# A nanobody against a Pseudomonas DUF1652 domain-containing protein

The starting design is a 125-residue nanobody that lies against both strands and helices of its target, a DUF1652 domain-containing protein from Pseudomonas. Every structure and effect here is predicted, and none comes from measurement.

Target sequence: MRNRVERMSLCSYVQAFFPMNFDVTLDRSDVNPDHRVLTVRDAVTHNTAVYEGPLLAIIDICSMGDIAARMCSQLAEQATGPRKSHLEMRQRA

Starting nanobody: DVQLVESGGGLVQPGGSLRLSCAASGRPLSDLDNGWFRQAPGKAREFVVAIGRGGIISDAVSLEGRFTISRDNAKNTVYLQINSLRPEDTAVYYCASFEESYDDDDEDDGRKAYWGQGTLVTVSS

This is the structural model for those sequences.
Amino acid sequence: MRNRVERMSLCSYVQAFFPMNFDVTLDRSDVNPDHRVLTVRDAVTHNTAVYEGPLLAIIDICSMGDIAARMCSQLAEQATGPRKSHLEMRQRA
Amino acid sequence: DVQLVESGGGLVQPGGSLRLSCAASGRPLSDLDNGWFRQAPGKAREFVVAIGRGGIISDAVSLEGRFTISRDNAKNTVYLQINSLRPEDTAVYYCASFEESYDDDDEDDGRKAYWGQGTLVTVSS
């Protein structure tokens, strides 16, 4: 039986919490070195969600799961909201 | 070191249920974060559900609560109950255990992961 031990970059670890069509980036905060800035973009809708928080919240599997659930819900709400209103606003100009 | 062995995969019909097992040796799973991930052909690995050291559970919103994790500390085993199976649930399911890997290294503030070999679940009518 083959065991696998893997050291994952934090970004690779975080990417696993999101669907394949989401682009994930993880940056250090310029202001707070203990914080990370997680940016997730739905490549289909182009909507974006951003989370900034302590590194420990991203490392902890349960906190990260909760963060991902909220971000996915945010992106899902954006996707169902303003689909046609953009085109109608352009008629006004 | 932790050794993880998944079992319980197989062929099931849509709407069916399946229970996967992940038996561990080397260390108590209660000392680690534990989770299930899956990988469909041609796709990146995807988070399914996790249970933390304190017993707190988190799951992927897109799976609509159809996946339930549990841990039996006496058997050092983690389970994944999969209900209302759909063809899109077809994947290799991996058990994983994690511990923190951060601080003094200046490298990635990441995780040390222990992975099982995977067990295949196929959902087909």

Numbering runs sequentially along each chain, and residues belong to the nanobody unless marked as the target's. Arg111 and Ala113 in CDR3, with framework Trp115, pair through their backbones with target Met8, Glu6 and Arg4, respectively. Phe98 rests against target Tyr13 and Ile61. In CDR2, Ile56 and Ser58 meet target Cys62, and Ser58 hydrogen-bonds to target Asp66.

Each design modifies the running best, initially this nanobody, and is compared with it.

## Arg111Trp

Arg111Trp would impair recognition of the target: true? True, predicted recognition is impaired. Arginine lies along target Tyr13 and Ile59 and hydrogen-bonds to both. The rigid indole may fit poorly here, though the variant cannot be placed reliably enough to tell.

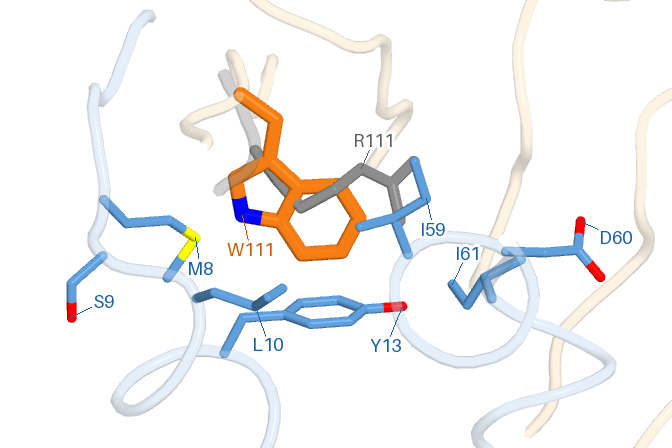
Arg111Trp near target Met8, Tyr13 and Ile59, with the old side chain gray, the new one orange and target residues blue. Dashes in these pictures mark polar contacts in a single prediction; the description keeps to bonds found in a majority of the models.

## Ile56Val/Ala113Pro

Is Ile56Val/Ala113Pro beneficial, detrimental or neutral? Detrimental, by prediction, and its pose is uncertain. Valine shortens the side chain touching target Cys62. Proline has no backbone NH, which could disrupt pairing with target Glu6, but neither substitution is tested alone.

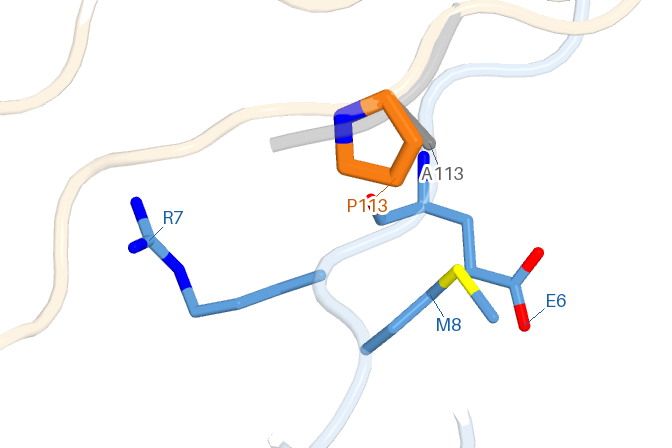
Ala113Pro, laid onto the earlier design's pose, beside target Glu6, Arg7 and Met8.

## Ser101Thr/Arg111Ser

Could you tell me whether Ser101Thr/Arg111Ser improves affinity? No, predicted affinity drops, and no dependable pose emerges. Threonine retains the hydroxyl with which CDR3 Ser101 bonds to target Arg7. Serine at 111 gives up most of arginine's reach toward target Tyr13 and Ile59, a possible cause.

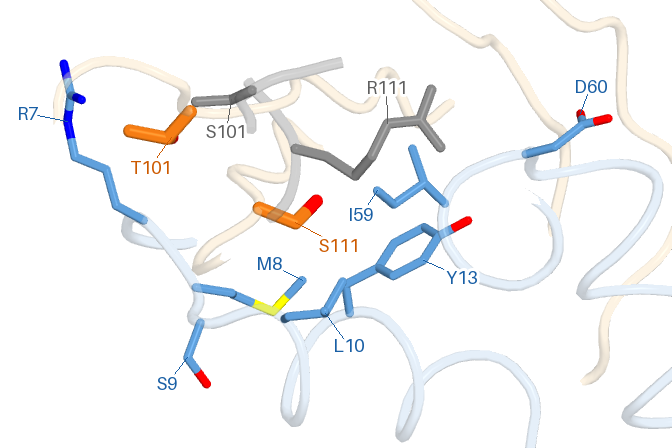
Ser101Thr/Arg111Ser near target Arg7, Tyr13 and Ile59.

## Ile56Ser/Arg111Phe

Is it true that Ile56Ser/Arg111Phe would impair recognition? Not true; modelled recognition stays about steady. Ser56 still touches target Cys62. Phe111 loses arginine's side-chain hydrogen bonds but keeps the backbone pairing, and its ring meets target Leu10 as well as Tyr13 and Ile59. Asp103 gains a salt bridge to target Arg7. Gains and losses may cancel, and the starting design remains the running best.

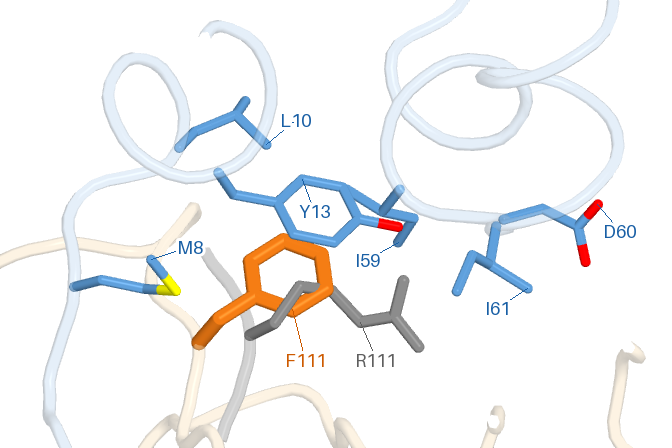
Arg111Phe among target Leu10, Tyr13 and Ile59.

## Ser58Tyr/Arg111Ile

Which describes Ser58Tyr/Arg111Ile: beneficial, detrimental or neutral? The prediction is strongly detrimental. A ring replaces the serine bonded to target Asp66, and a branched side chain replaces the arginine beside target Tyr13. Either could fit badly, and the model is too uncertain to say which.

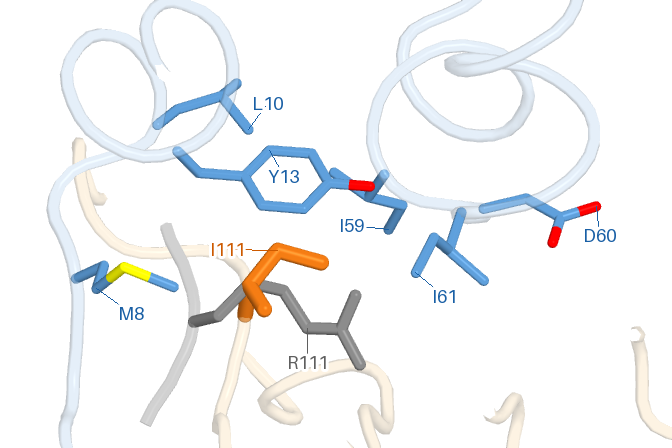
Arg111Ile near target Met8, Tyr13 and Ile59.

## Phe98Ser/Gly110Tyr

Does Phe98Ser/Gly110Tyr improve affinity? No, computed affinity falls, leaving the placement in doubt. Serine removes the ring lying against target Tyr13 and Ile61, while tyrosine adds bulk where CDR3 Gly110 only grazes target Met8 and Leu10. Lost hydrophobic packing is a plausible but unproven cause.

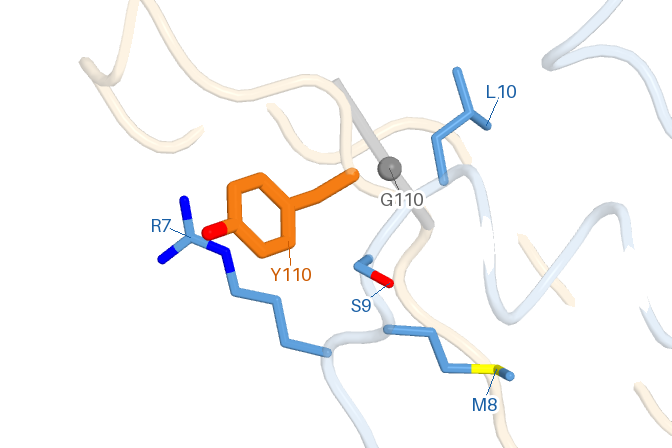
Gly110Tyr beside target Arg7, Met8, Ser9 and Leu10.

## Arg111Gly

Arg111Gly would impair recognition: true or not? True, predicted recognition suffers greatly, and the complex is poorly defined. Glycine leaves nothing to cover target Tyr13 and Ile59, and its flexibility may loosen the backbone pairing with target Met8.

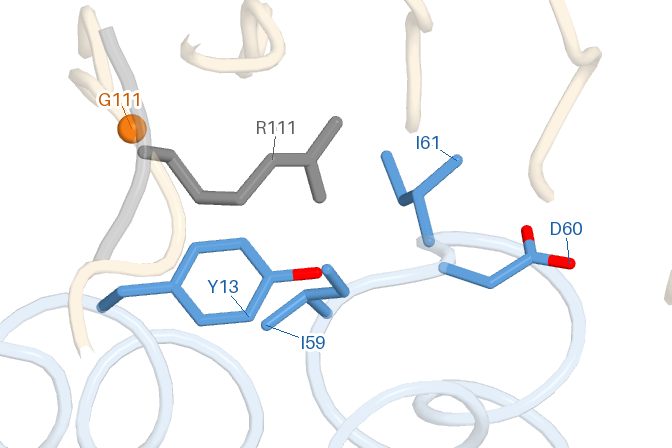
Arg111Gly near target Tyr13, Ile59, Asp60 and Ile61.

## Ile56Arg/Tyr102Phe

Would you call Ile56Arg/Tyr102Phe beneficial, detrimental or neutral? Beneficial, as modelled. Arg56 keeps the contact with target Cys62 and adds a salt bridge to target Asp60, although Ser58 loses its bond to target Asp66. Position 102 in CDR3 makes no lasting target contact with either ring. Charge pairing is the likelier explanation, but it is not isolated. Both substitutions enter the running best.

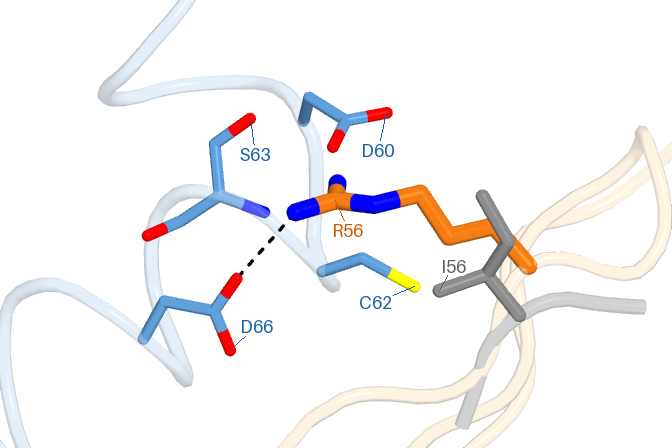
Ile56Arg near target Asp60, Cys62, Ser63 and Asp66.

## Arg56Gly/Ala113Tyr

Can you say whether Arg56Gly/Ala113Tyr improves affinity? No, predicted affinity drops sharply, with no trustworthy pose. Glycine cannot form the salt bridge to target Asp60, and tyrosine may crowd the strand pairing at target Glu6. Their shares of the loss are unknown.

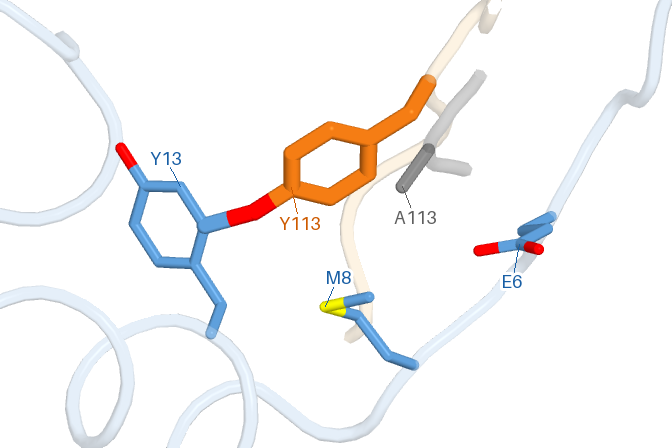
Ala113Tyr near target Glu6, Met8 and Tyr13.

## Arg111Tyr

Is it true that Arg111Tyr would impair recognition? True, computed recognition weakens. Tyrosine keeps the backbone pairing with target Met8 and the packing against target Tyr13 and Ile59. It even hydrogen-bonds to the latter two, which arginine no longer does in the running best. These contacts do not explain the decline.

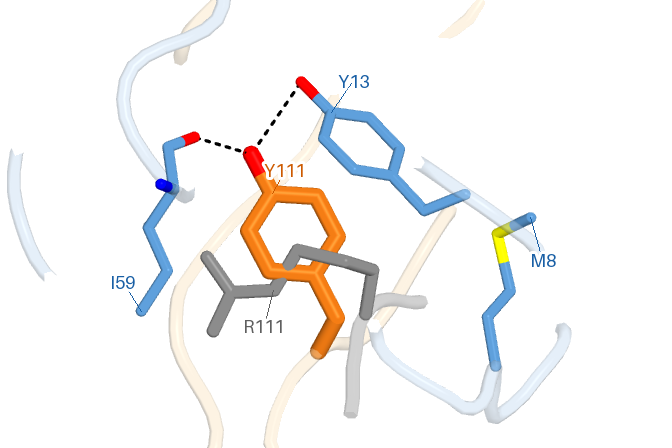
Arg111Tyr beside target Met8, Tyr13 and Ile59.

## Gly35Arg

Is Gly35Arg beneficial, detrimental or neutral? Highly detrimental, by prediction. Gly35 in CDR1 just brushes target Ile61. A long, charged side chain probably finds little room by this hydrophobic residue, though the resulting pose is too doubtful to confirm it.

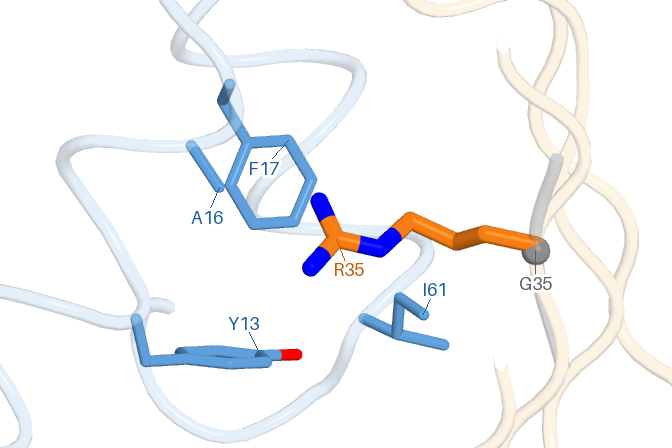
Gly35Arg near target Tyr13, Ala16, Phe17 and Ile61.

## Ser58Leu/Phe98Tyr

Would you tell me whether Ser58Leu/Phe98Tyr improves affinity? No, modelled affinity falls steeply, and the binding position is unresolved. Leucine puts a nonpolar group beside target Cys62 and near acidic Asp66, while tyrosine brings a hydroxyl to the packing against target Tyr13 and Ile61. Either mismatch could be responsible.

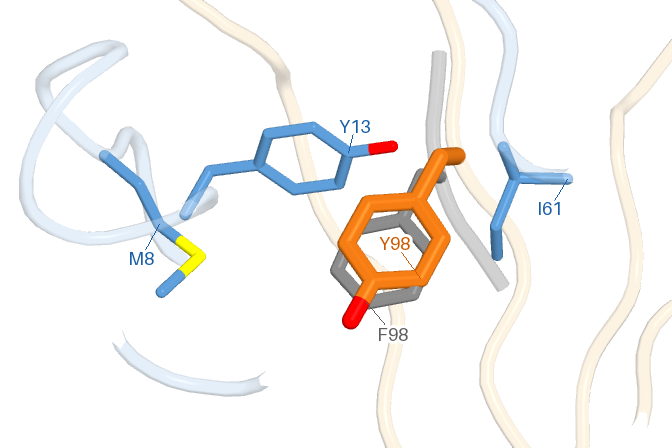
Phe98Tyr near target Met8, Tyr13 and Ile61.

## Gly110Tyr/Arg111Leu

Gly110Tyr/Arg111Leu would impair recognition: true? Not true; predicted recognition improves. Tyr110 spreads over target Arg7, Met8 and Ser9, a stretch glycine hardly reaches. Leu111 preserves the backbone pairing and adds target Leu10 to its contacts with target Tyr13 and Ile59. Ser58 also regains its bond to target Asp66.

Broader packing may explain the gain, though neither substitution can take sole credit. Tyr110 is evidently tolerated here, which points suspicion at Phe98Ser in its earlier pairing. Both substitutions join the running best.

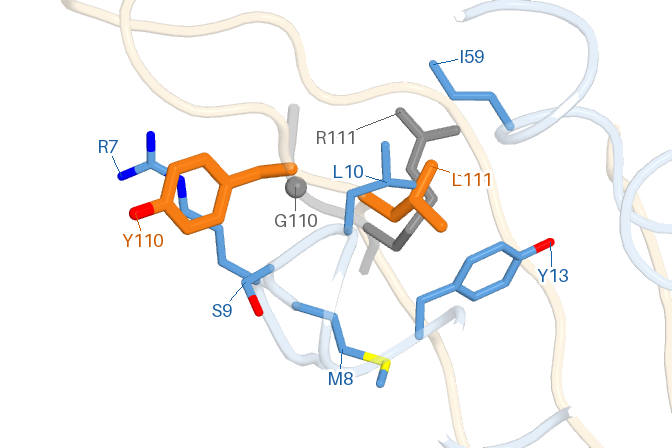
Gly110Tyr/Arg111Leu against target Arg7, Met8, Ser9, Leu10, Tyr13 and Ile59.

## Ala50Val/Asp109Glu

Which fits Ala50Val/Asp109Glu: beneficial, detrimental or neutral? It is computed to be strongly detrimental. Val50 in CDR2 touches target Cys62 as well as Ile61. Glu109 in CDR3 keeps aspartate's salt bridge to target Arg36 and adds one to target Arg28, but loses the backbone bond with target Leu10. Tyr110 and Leu111 also shed contacts, suggesting that one or both larger side chains shift the loop.

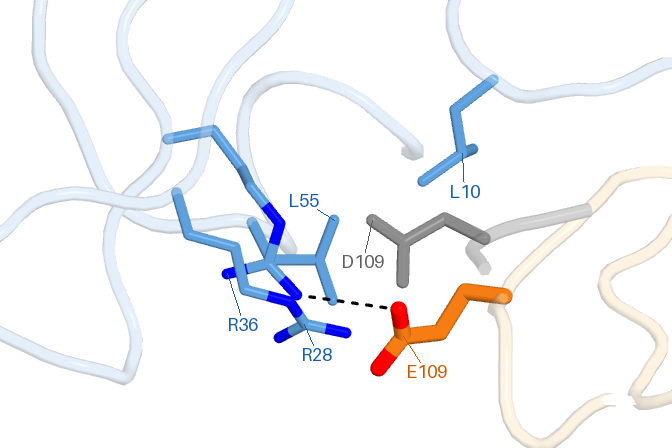
Asp109Glu near target Leu10, Arg28, Arg36 and Leu55.

## Ser58Ala/Ala113Val

Does Ser58Ala/Ala113Val improve affinity? No, expected affinity drops a long way. Ala58 still touches target Cys62 but cannot make serine's hydrogen bonds to that residue's backbone or to target Asp66. Val113 keeps alanine's contacts with target Glu6 and Met8, yet Tyr110 slips off target Met8 and Ser9. Lost polar bonds and added bulk may both contribute.

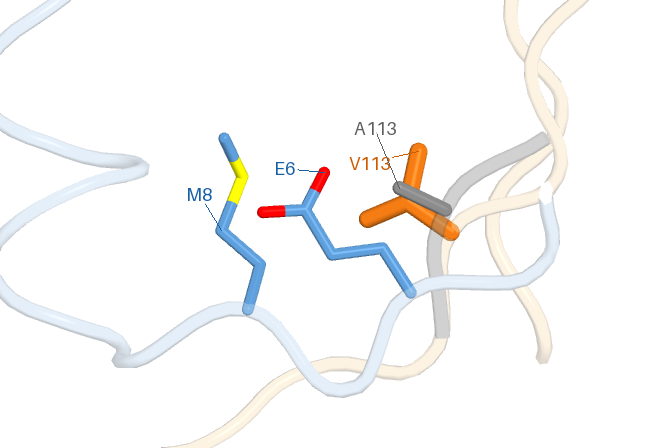
Ala113Val beside target Glu6 and Met8.

## Ser58Lys

Is it true that Ser58Lys would impair recognition? Not true; modelled recognition improves. Lysine trades serine's hydrogen bonds for a salt bridge to target Asp66, and its chain lies along target Cys62, Gly65 and Asp66. Val61 loses touch with target Ala69. This lone substitution suggests that a flexible, positive side chain suits the site, and it is carried forward.

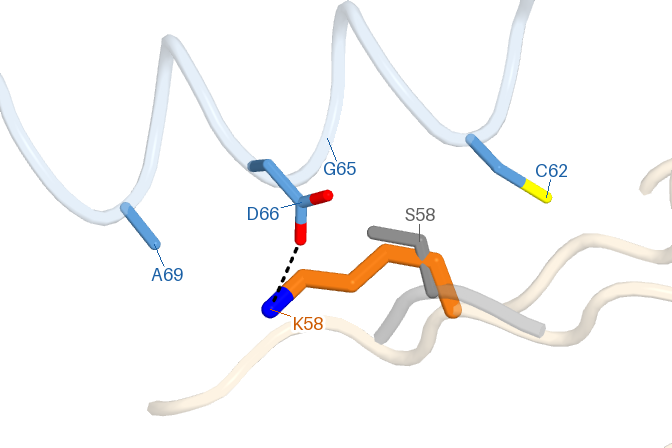
Ser58Lys beside target Cys62, Gly65, Asp66 and Ala69.

## Ile56Arg/Ser58Lys/Tyr102Phe/Gly110Tyr/Arg111Leu

These substitutions make up the best design overall, predicted to bind far better than the start and modelled with confidence. In this model, Arg56 joins Lys58 in pairing with target Asp66, rather than Asp60.

Final nanobody: DVQLVESGGGLVQPGGSLRLSCAASGRPLSDLDNGWFRQAPGKAREFVVAIGRGGRIKDAVSLEGRFTISRDNAKNTVYLQINSLRPEDTAVYYCASFEESFDDDDEDDYLKAYWGQGTLVTVSS

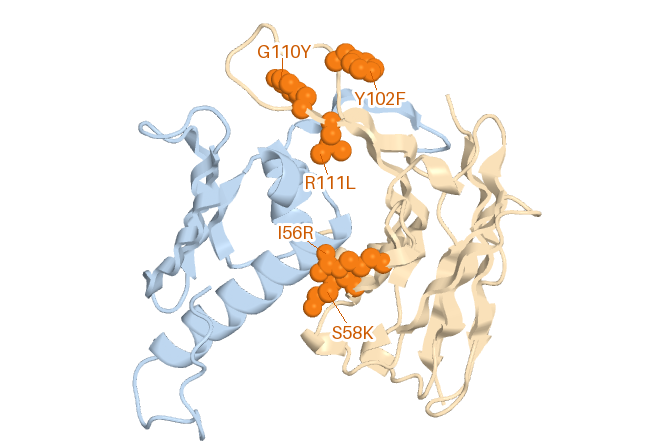
The final complex, with the target pale blue, the binder pale orange and the side chains that differ from the start as orange spheres.

## What this target wants from a binder

The predictions favor backbone pairing along target Arg4, Glu6, Met8 and Leu10, supplied by Trp115, Ala113, Leu111 and Asp109. They support alanine at 113 and aspartate at 109, which also pairs with target Arg36. Tyrosine at 110 with leucine at 111 covers the strand and target Tyr13. At 111, glycine, tryptophan and tyrosine each fare worse than arginine.

Around target Ile61, the predictions favor keeping Phe98 for hydrophobic packing, with small residues at 35 and 50. Near target Asp60 and Asp66, they favor long, positive side chains at 56 and 58.

They argue against arginine at 35 and, more tentatively because these come only in pairs, against replacing Phe98, Ala50, Asp109 or Ala113, or putting alanine, leucine or tyrosine at 58. An added hydrogen bond or salt bridge does not by itself ensure better predicted binding.